Side-chain edits in a minibinder against YmaF

The starting design is a 66-residue minibinder that lays two helices across strands and adjoining loops of its target, YmaF from Sporomusaceae. All structures and outcomes here come from computation, and real binding may differ.

Target sequence: MSEEQERKPGHEDNEGRRGVHVHGYNTLTEVADEHQHVIMGVSAPARLAEGSHIHRVRGRTSFHVDHWHWYDVLSGPAVAMPGGQHIHYFAGETSFDDNHTHDYSGVLGLSPDVMDDDCDDDKYYMMKPKYPKRD

Starting binder sequence: QPSRREQIEDLMEMFEQNFRYYKDEFSEEEMYQVIEIFRRLLRQRFPNIPPQEMEQLMREFDRRLR

The predicted pose of the binder on its target:
Amino acid sequence: MSEEQERKPGHEDNEGRRGVHVHGYNTLTEVADEHQHVIMGVSAPARLAEGSHIHRVRGRTSFHVDHWHWYDVLSGPAVAMPGGQHIHYFAGETSFDDNHTHDYSGVLGLSPDVMDDDCDDDKYYMMKPKYPKRD
Amino acid sequence: QPSRREQIEDLMEMFEQNFRYYKDEFSEEEMYQVIEIFRRLLRQRFPNIPPQEMEQLMREFDRRLR
Repeated sequence: MSEEQERKPGHEDNEGRRGVHVHGYNTLTEVADEHQHVIMGVSAPARLAEGSHIHRVRGRTSFHVDHWHWYDVLSGPAVAMPGGQHIHYFAGETSFDDNHTHDYSGVLGLSPDVMDDDCDDDKYYMMKPKYPKRD
Repeated sequence: QPSRREQIEDLMEMFEQNFRYYKDEFSEEEMYQVIEIFRRLLRQRFPNIPPQEMEQLMREFDRRLR
């Protein structure tokens, strides 16, 4: 019986330096019904996917014209940037509220190129996204 | 029309609500990153917030997330 999976005596030290990373985002929806909303926040922690990593971008928009919308998408893979940093693109369509939706797109801002081996992808897959009830 | 303060409060509530879905998934180091990202995003939207007000907002935001 192999015991190699528990032979990393210094992983806590690496975890402190290589840590997990999150990205900020700040954009506007496309115009729909003659208005826009702000989409601004932070991404979920990284999850491994498609030979890279991705992030969930989930939340509600700003409140405007007496309503808001929900959004919940997975970003594209990491796009390398100078200095050992990276970004991600995201795009989607908001929830249907107040008899309309908005399309949106944006960028998850710069973060270090660090792949955290302790990232728990199963946790995110097991926590399926749910939109809050609207009524 | 909402005031700057009302807009900031809405954004703080947005971040808190969005974070709540993943509250237990962020390490202390990630929490630090979340707070610093919020500071940066607030400055992008409201570049004229006085430093003392920014620090007060950031302490309030930290309290809400904890």

On binder helix 1, Asp10, Gln17 and Asn18 make polar contacts with target Arg60, while Leu11, Met14 and Phe15 gather around target Met40. Binder Tyr21 and Tyr22 lie against target Arg58, and Phe26, in the binder's connecting loop, touches target Val22 and Pro45. Helix 2 sets Val34 and Ile37 against target Val42, Leu41 against target Met40, and Arg45 against target Val38. Each step edits the binder and is compared with the working design, the best so far.

1. Think of p.Gln17Lys as a neutral edit for predicted binding. Gln17 in helix 1 donates or accepts a hydrogen bond at target Arg60, whereas lysine, positive like arginine, finds no lasting partner. Binder Asp10 loses its salt bridge to that arginine, but binder Tyr21 gains a hydrogen bond to it, which may compensate. The edit is not kept.

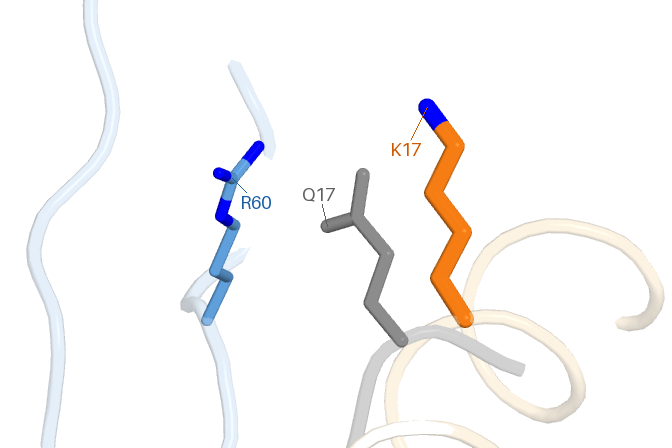
The p.Gln17Lys edit beside target Arg60, with the old side chain in gray, the new one in orange and target residues in blue. The close-ups each come from a single predicted structure, whose polar contacts are dashed; the text follows the consensus of the predictions, so the two can differ.

2. For p.Asp24Tyr, predicted binding moves in neither direction. Neither side chain at this helix 1 position contacts the target consistently, so the added ring has little to offer, although the binder shifts. Asp24 stays.

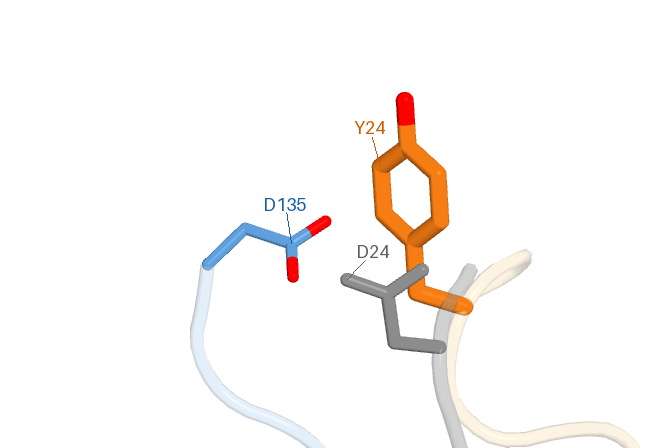
The p.Asp24Tyr edit, shown with target Asp135.

3. The prediction for p.Phe26Tyr places it above the working design. The loop residue's ring still rests on target Val22 and Pro45, and it now forms a hydrogen bond to the backbone of target Ser43. The added hydroxyl probably explains the gain, supplying a polar anchor at no cost in packing. Tyr26 is carried forward.

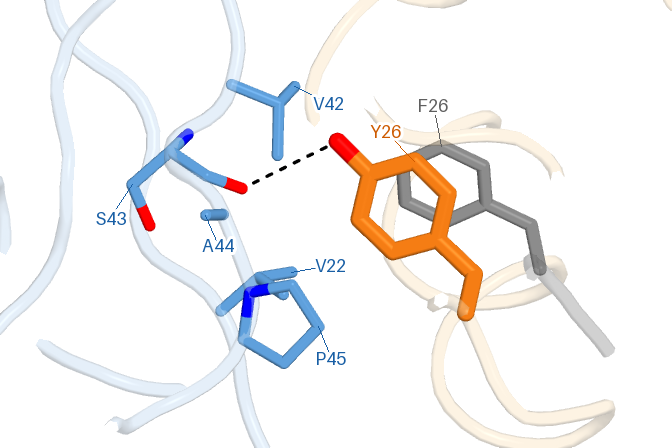
The p.Phe26Tyr edit with target Val22, Ser43 and Pro45.

4. Compared with the working design, p.Met14Ala + p.Leu41Val produces looser predicted binding. Met14 in helix 1 spans target Met40, Arg60, Thr61 and Ser62, and Leu41 in helix 2 covers target Tyr25, Asn26 and Met40. Both smaller replacements merely graze Met40, and the shifted binder loses Asp10's contacts with target Phe63. Lost packing is a likely cause, though the two edits cannot be separated. Both are dropped.

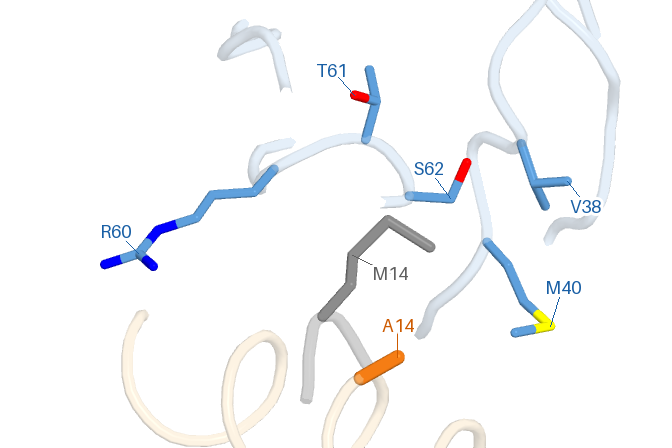
The p.Met14Ala edit with target Met40, Arg60, Thr61 and Ser62.

5. Think of p.Glu30Asp as an upgrade to predicted binding. Glu30 in helix 2 touches target Val20, His21, Val22 and Pro45 and bonds to the His21 backbone, while the shorter aspartate retains only Val22. These local losses do not explain the gain. The binder also resettles, forming a salt bridge from its Glu13 to target Arg60 and a hydrogen bond from its Asn18 to target Tyr25, so the benefit may be indirect. Asp30 joins the working design.

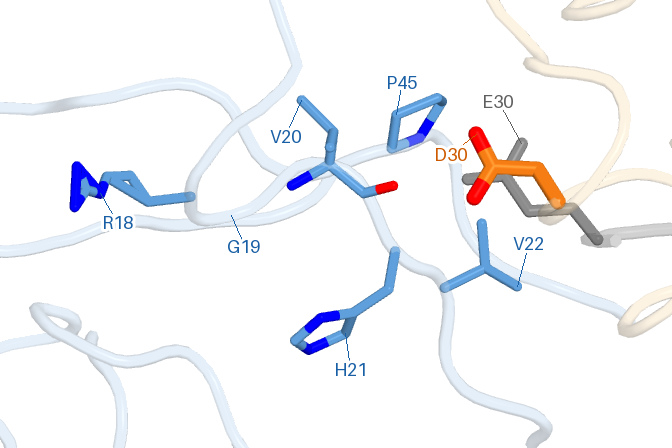
The p.Glu30Asp edit with target Val20, His21, Val22 and Pro45.

6. The pair p.Asp10Glu + p.Asn18Met leaves predicted binding about where it was. Glutamate preserves the salt bridge to target Arg60 and the bond to the target Phe63 backbone. Further along helix 1, methionine trades Asn18's hydrogen bonds with target Tyr25, Val42 and Arg58 for packing against target Gly41 and Val42. Conserved charge and new nonpolar contact may balance the lost bonds. Neither edit is adopted.

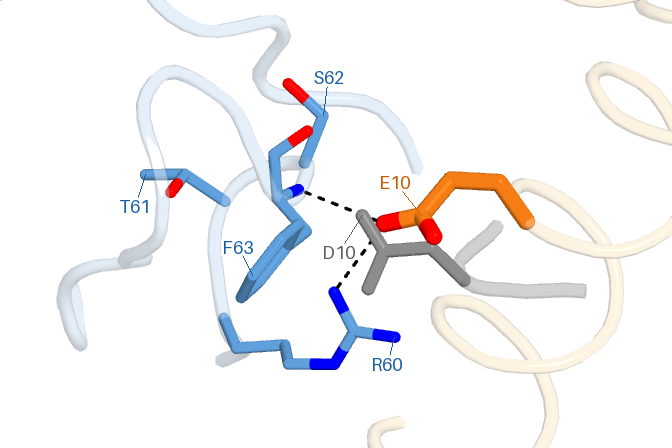
The p.Asp10Glu edit with target Arg60, Ser62 and Phe63.

7. Modelling places p.Glu28Gln + p.Leu41Pro far below the working design. Position 28 in helix 2 has no stable target contact before or after. Proline at 41 still meets target Met40 but loses target Asn26, and binder Asn18 loses two hydrogen bonds as the pose changes. Proline lacks the backbone NH that a helix uses, so distortion of helix 2 is plausible, although this step does not isolate it. Both edits are discarded.

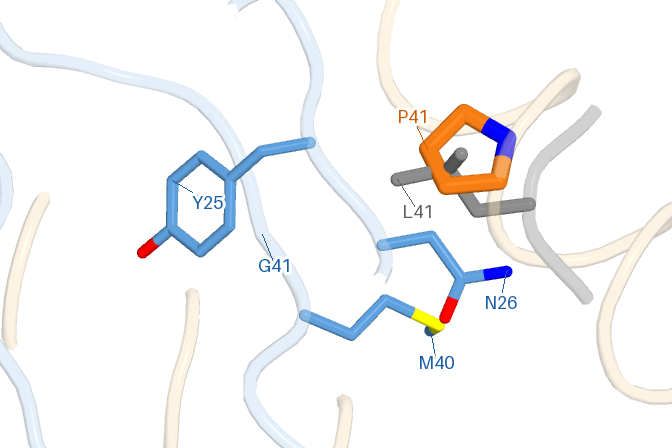
The p.Leu41Pro edit with target Tyr25, Asn26, Met40 and Gly41.

8. Introducing p.Met14Phe + p.Tyr22Leu into helix 1 produces roughly equivalent predicted binding. Phe14 keeps target Thr61 and Ser62 and exchanges target Arg60 for Met40, suggesting that another bulky hydrophobic residue can fill this site. Leu22 lies against target Ala44 and Arg58 but cannot make the tyrosine's hydrogen bonds to the target backbone at Arg56 and Arg58. Binder Asp10 loses contacts while Asn18 gains some. The working design stands.

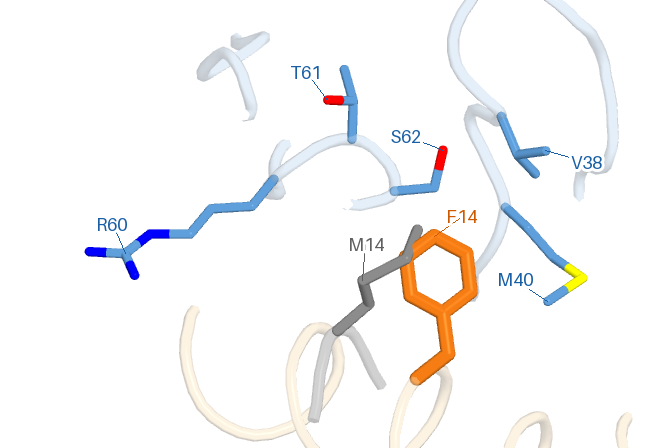
The p.Met14Phe edit with target Met40, Arg60, Thr61 and Ser62.

9. Think of p.Glu25Tyr as making little difference to predicted binding. At the end of helix 1, glutamate touches only target Pro45, while the larger tyrosine also reaches target Val20, Cys119 and Tyr124. In the shifted pose, however, binder Tyr26 loses target Val22, so the wider footprint may come at the expense of existing contacts. Glu25 is retained.

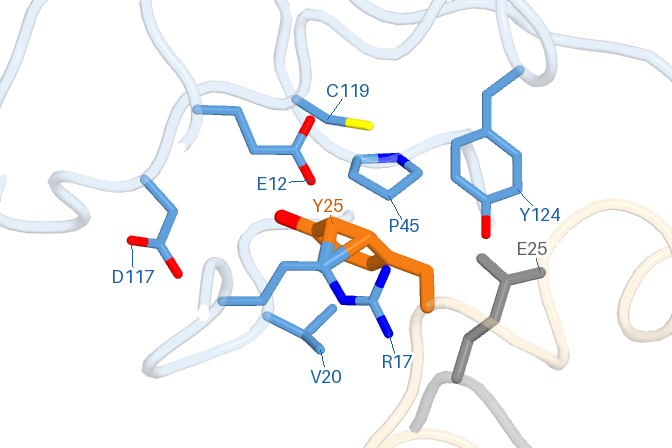
The p.Glu25Tyr edit with target Val20, Pro45, Cys119 and Tyr124.

10. With p.Arg45Phe, predicted binding moves sharply downward. Arg45 in helix 2 forms hydrogen bonds to target Asn26 and the Thr27 backbone and lies along target Leu28, Val38 and Met40. Phenylalanine keeps only Met40, and binder Asp10 loses its hold on target Arg60 and Phe63. A rigid ring probably cannot replace arginine's combination of reach and polar tip. Arg45 stays.

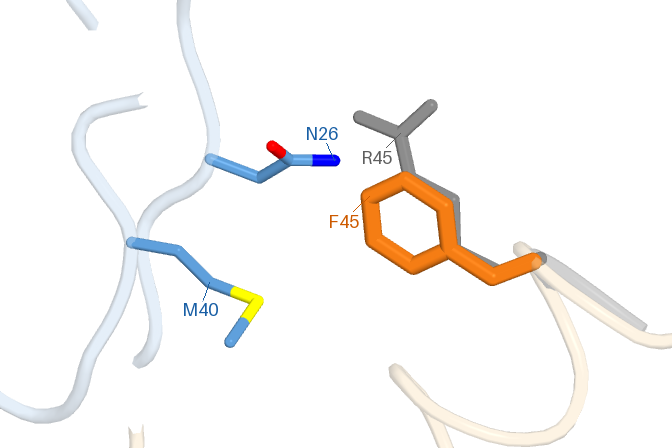
The p.Arg45Phe edit with target Asn26 and Met40, the old binder laid onto the new pose.

11. The prediction ranks p.Gln17Thr above the working design. Both side chains rest against target Arg60 and Trp70, and a shift brings binder Met14 onto target Val38. A compact, uncharged residue may seat helix 1 better here, but the contacts give no clear explanation. Thr17 is carried forward.

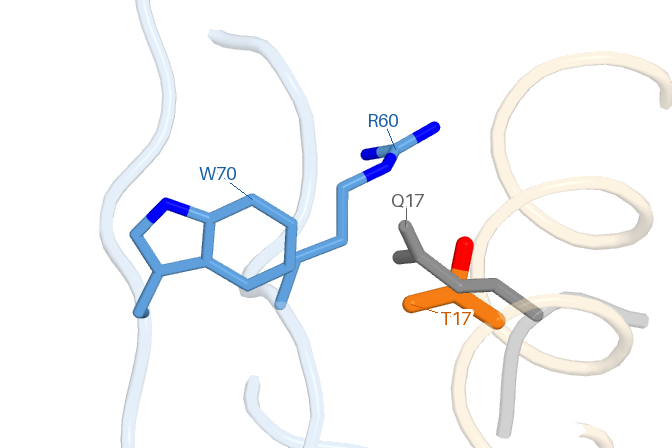
The p.Gln17Thr edit with target Arg60 and Trp70.

12. Against the working design, p.Asn18Pro produces comparable predicted binding. Asparagine's hydrogen bonds to target Tyr25 and the backbone of target Val42 and Arg58 give way to simple packing on Arg58. Binder Glu13 loses its salt bridge, while binder Glu25 gains one to target Arg58. Such tolerance of proline within a helix is surprising, and the contacts account for it only partly. The edit is not kept.

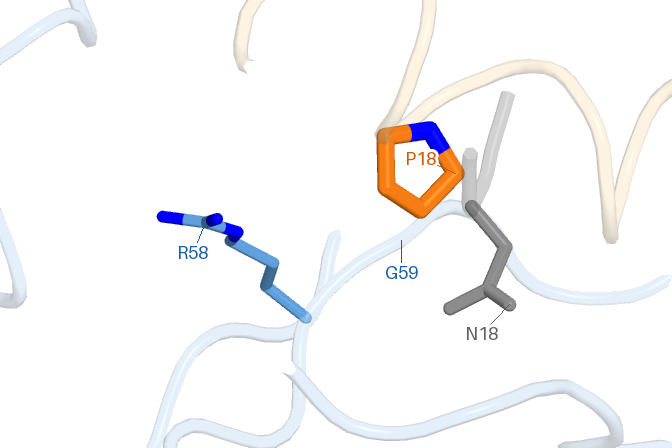
The p.Asn18Pro edit with target Arg58 and Gly59, the old binder superposed on the new pose.

13. Think of p.Tyr26Met as a large downgrade to predicted binding. Methionine keeps target Pro45 but loses both target Val22 and the hydrogen bond to the target Ser43 backbone. Together with step 3, this suggests that the loop site rewards both a ring to span the nonpolar residues and a hydroxyl to reach the backbone. Tyr26 remains.

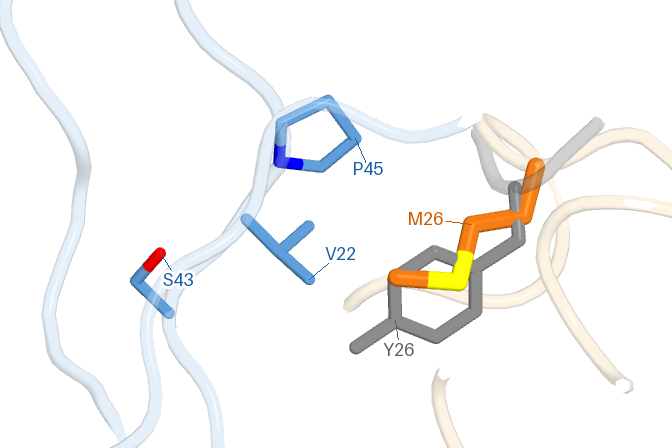
The p.Tyr26Met edit with target Val22, Ser43 and Pro45, the old binder overlaid on the new pose.

14. For p.Glu25Ser + p.Leu41Ala, predicted binding shows no clear movement. Serine maintains the contact with target Pro45, while alanine loses target Gly41 and scarcely reaches target Met40. Binder Met14 moves onto Met40, perhaps compensating. Leucine's bulk thus seems dispensable here, which hints that losing Met14 mattered in step 4, although the designs differ elsewhere. Neither edit is adopted.

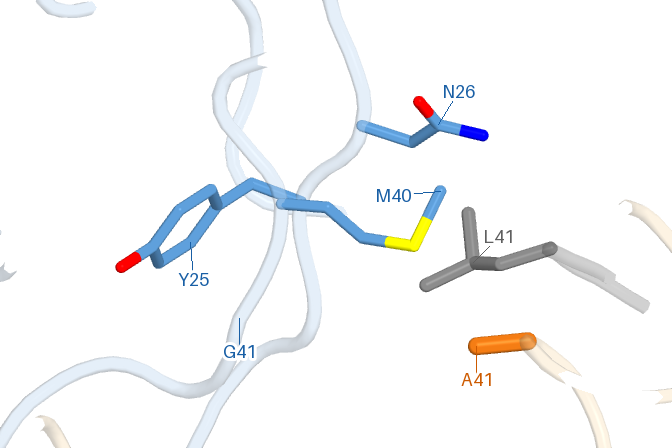
The p.Leu41Ala edit with target Met40 and Gly41.

15. Modelling puts p.Phe38Arg level with the working design. Phe38 in helix 2 lies on target Gly41 and Val42, whereas the charged arginine makes no persistent contact. Binder Val34 and Ile37, which cover Val42 from the start, may make the ring redundant. Phe38 stays.

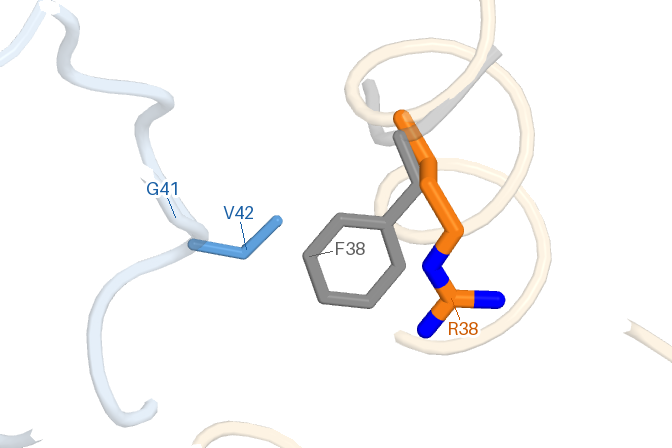
The p.Phe38Arg edit with target Gly41 and Val42.

16. Compared with the working design, p.Tyr22Phe + p.Leu41His produces tighter predicted binding. Phe22 gives up the tyrosine's backbone hydrogen bonds but packs against target Ser43, Ala44, Arg56 and Arg58. His41 preserves contact with target Met40 and Gly41 and adds hydrogen bonds to the backbone of target Tyr25 and Gly41. A ring that both packs and bonds plausibly suits these strands, though neither edit can take sole credit. Both are kept.

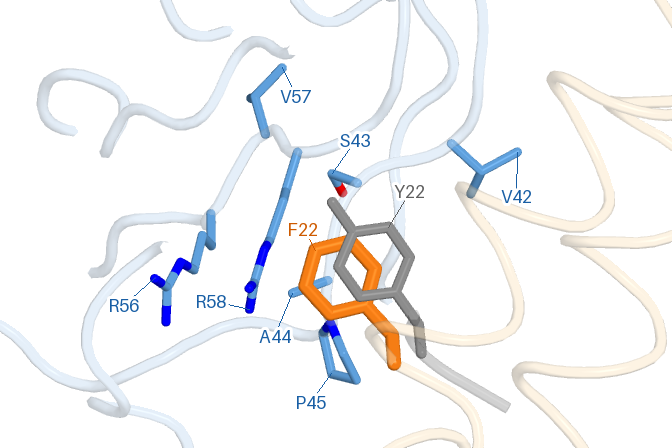
The p.Tyr22Phe edit with target Ser43, Ala44, Arg56 and Arg58.

The best design overall carries p.Gln17Thr + p.Tyr22Phe + p.Phe26Tyr + p.Glu30Asp + p.Leu41His. Its predicted binding is far better than that of the starting design, and its interface is modelled with confidence.

Final binder sequence: QPSRREQIEDLMEMFETNFRYFKDEYSEEDMYQVIEIFRRHLRQRFPNIPPQEMEQLMREFDRRLR

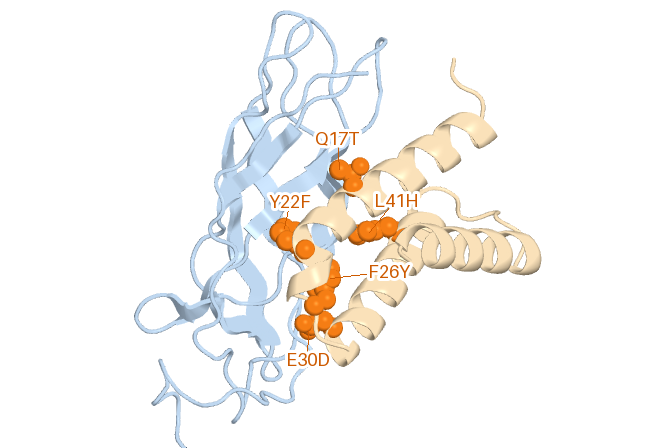
The whole final complex, with the target in pale blue, the binder in pale orange and side chains that differ from the start as orange spheres.

Against YmaF, the predictions favor nonpolar cover over target Met40 and Val42 together with hydrogen bonds to the target backbone. The clearest preference is tyrosine at binder position 26, spanning target Val22 and Pro45 and bonding to Ser43. Around target Arg60, the favored design has acidic residues at 10 and 13, a bulky hydrophobic residue at 14 and a compact threonine at 17, with aromatic rings at 21 and 22 along target Arg58. On helix 2 it has the shorter acid at 30, nonpolar residues at 34 and 37, and histidine at 41, the last tested only alongside Phe22.

Binder positions 18, 24, 25 and 38 tolerate the replacements tried without predicted benefit. The predictions argue against methionine at 26, against shrinking 14 and 41 together and, probably, against proline at 41. They also disfavor phenylalanine in place of Arg45, even though that arginine is not among the final design's steady contacts.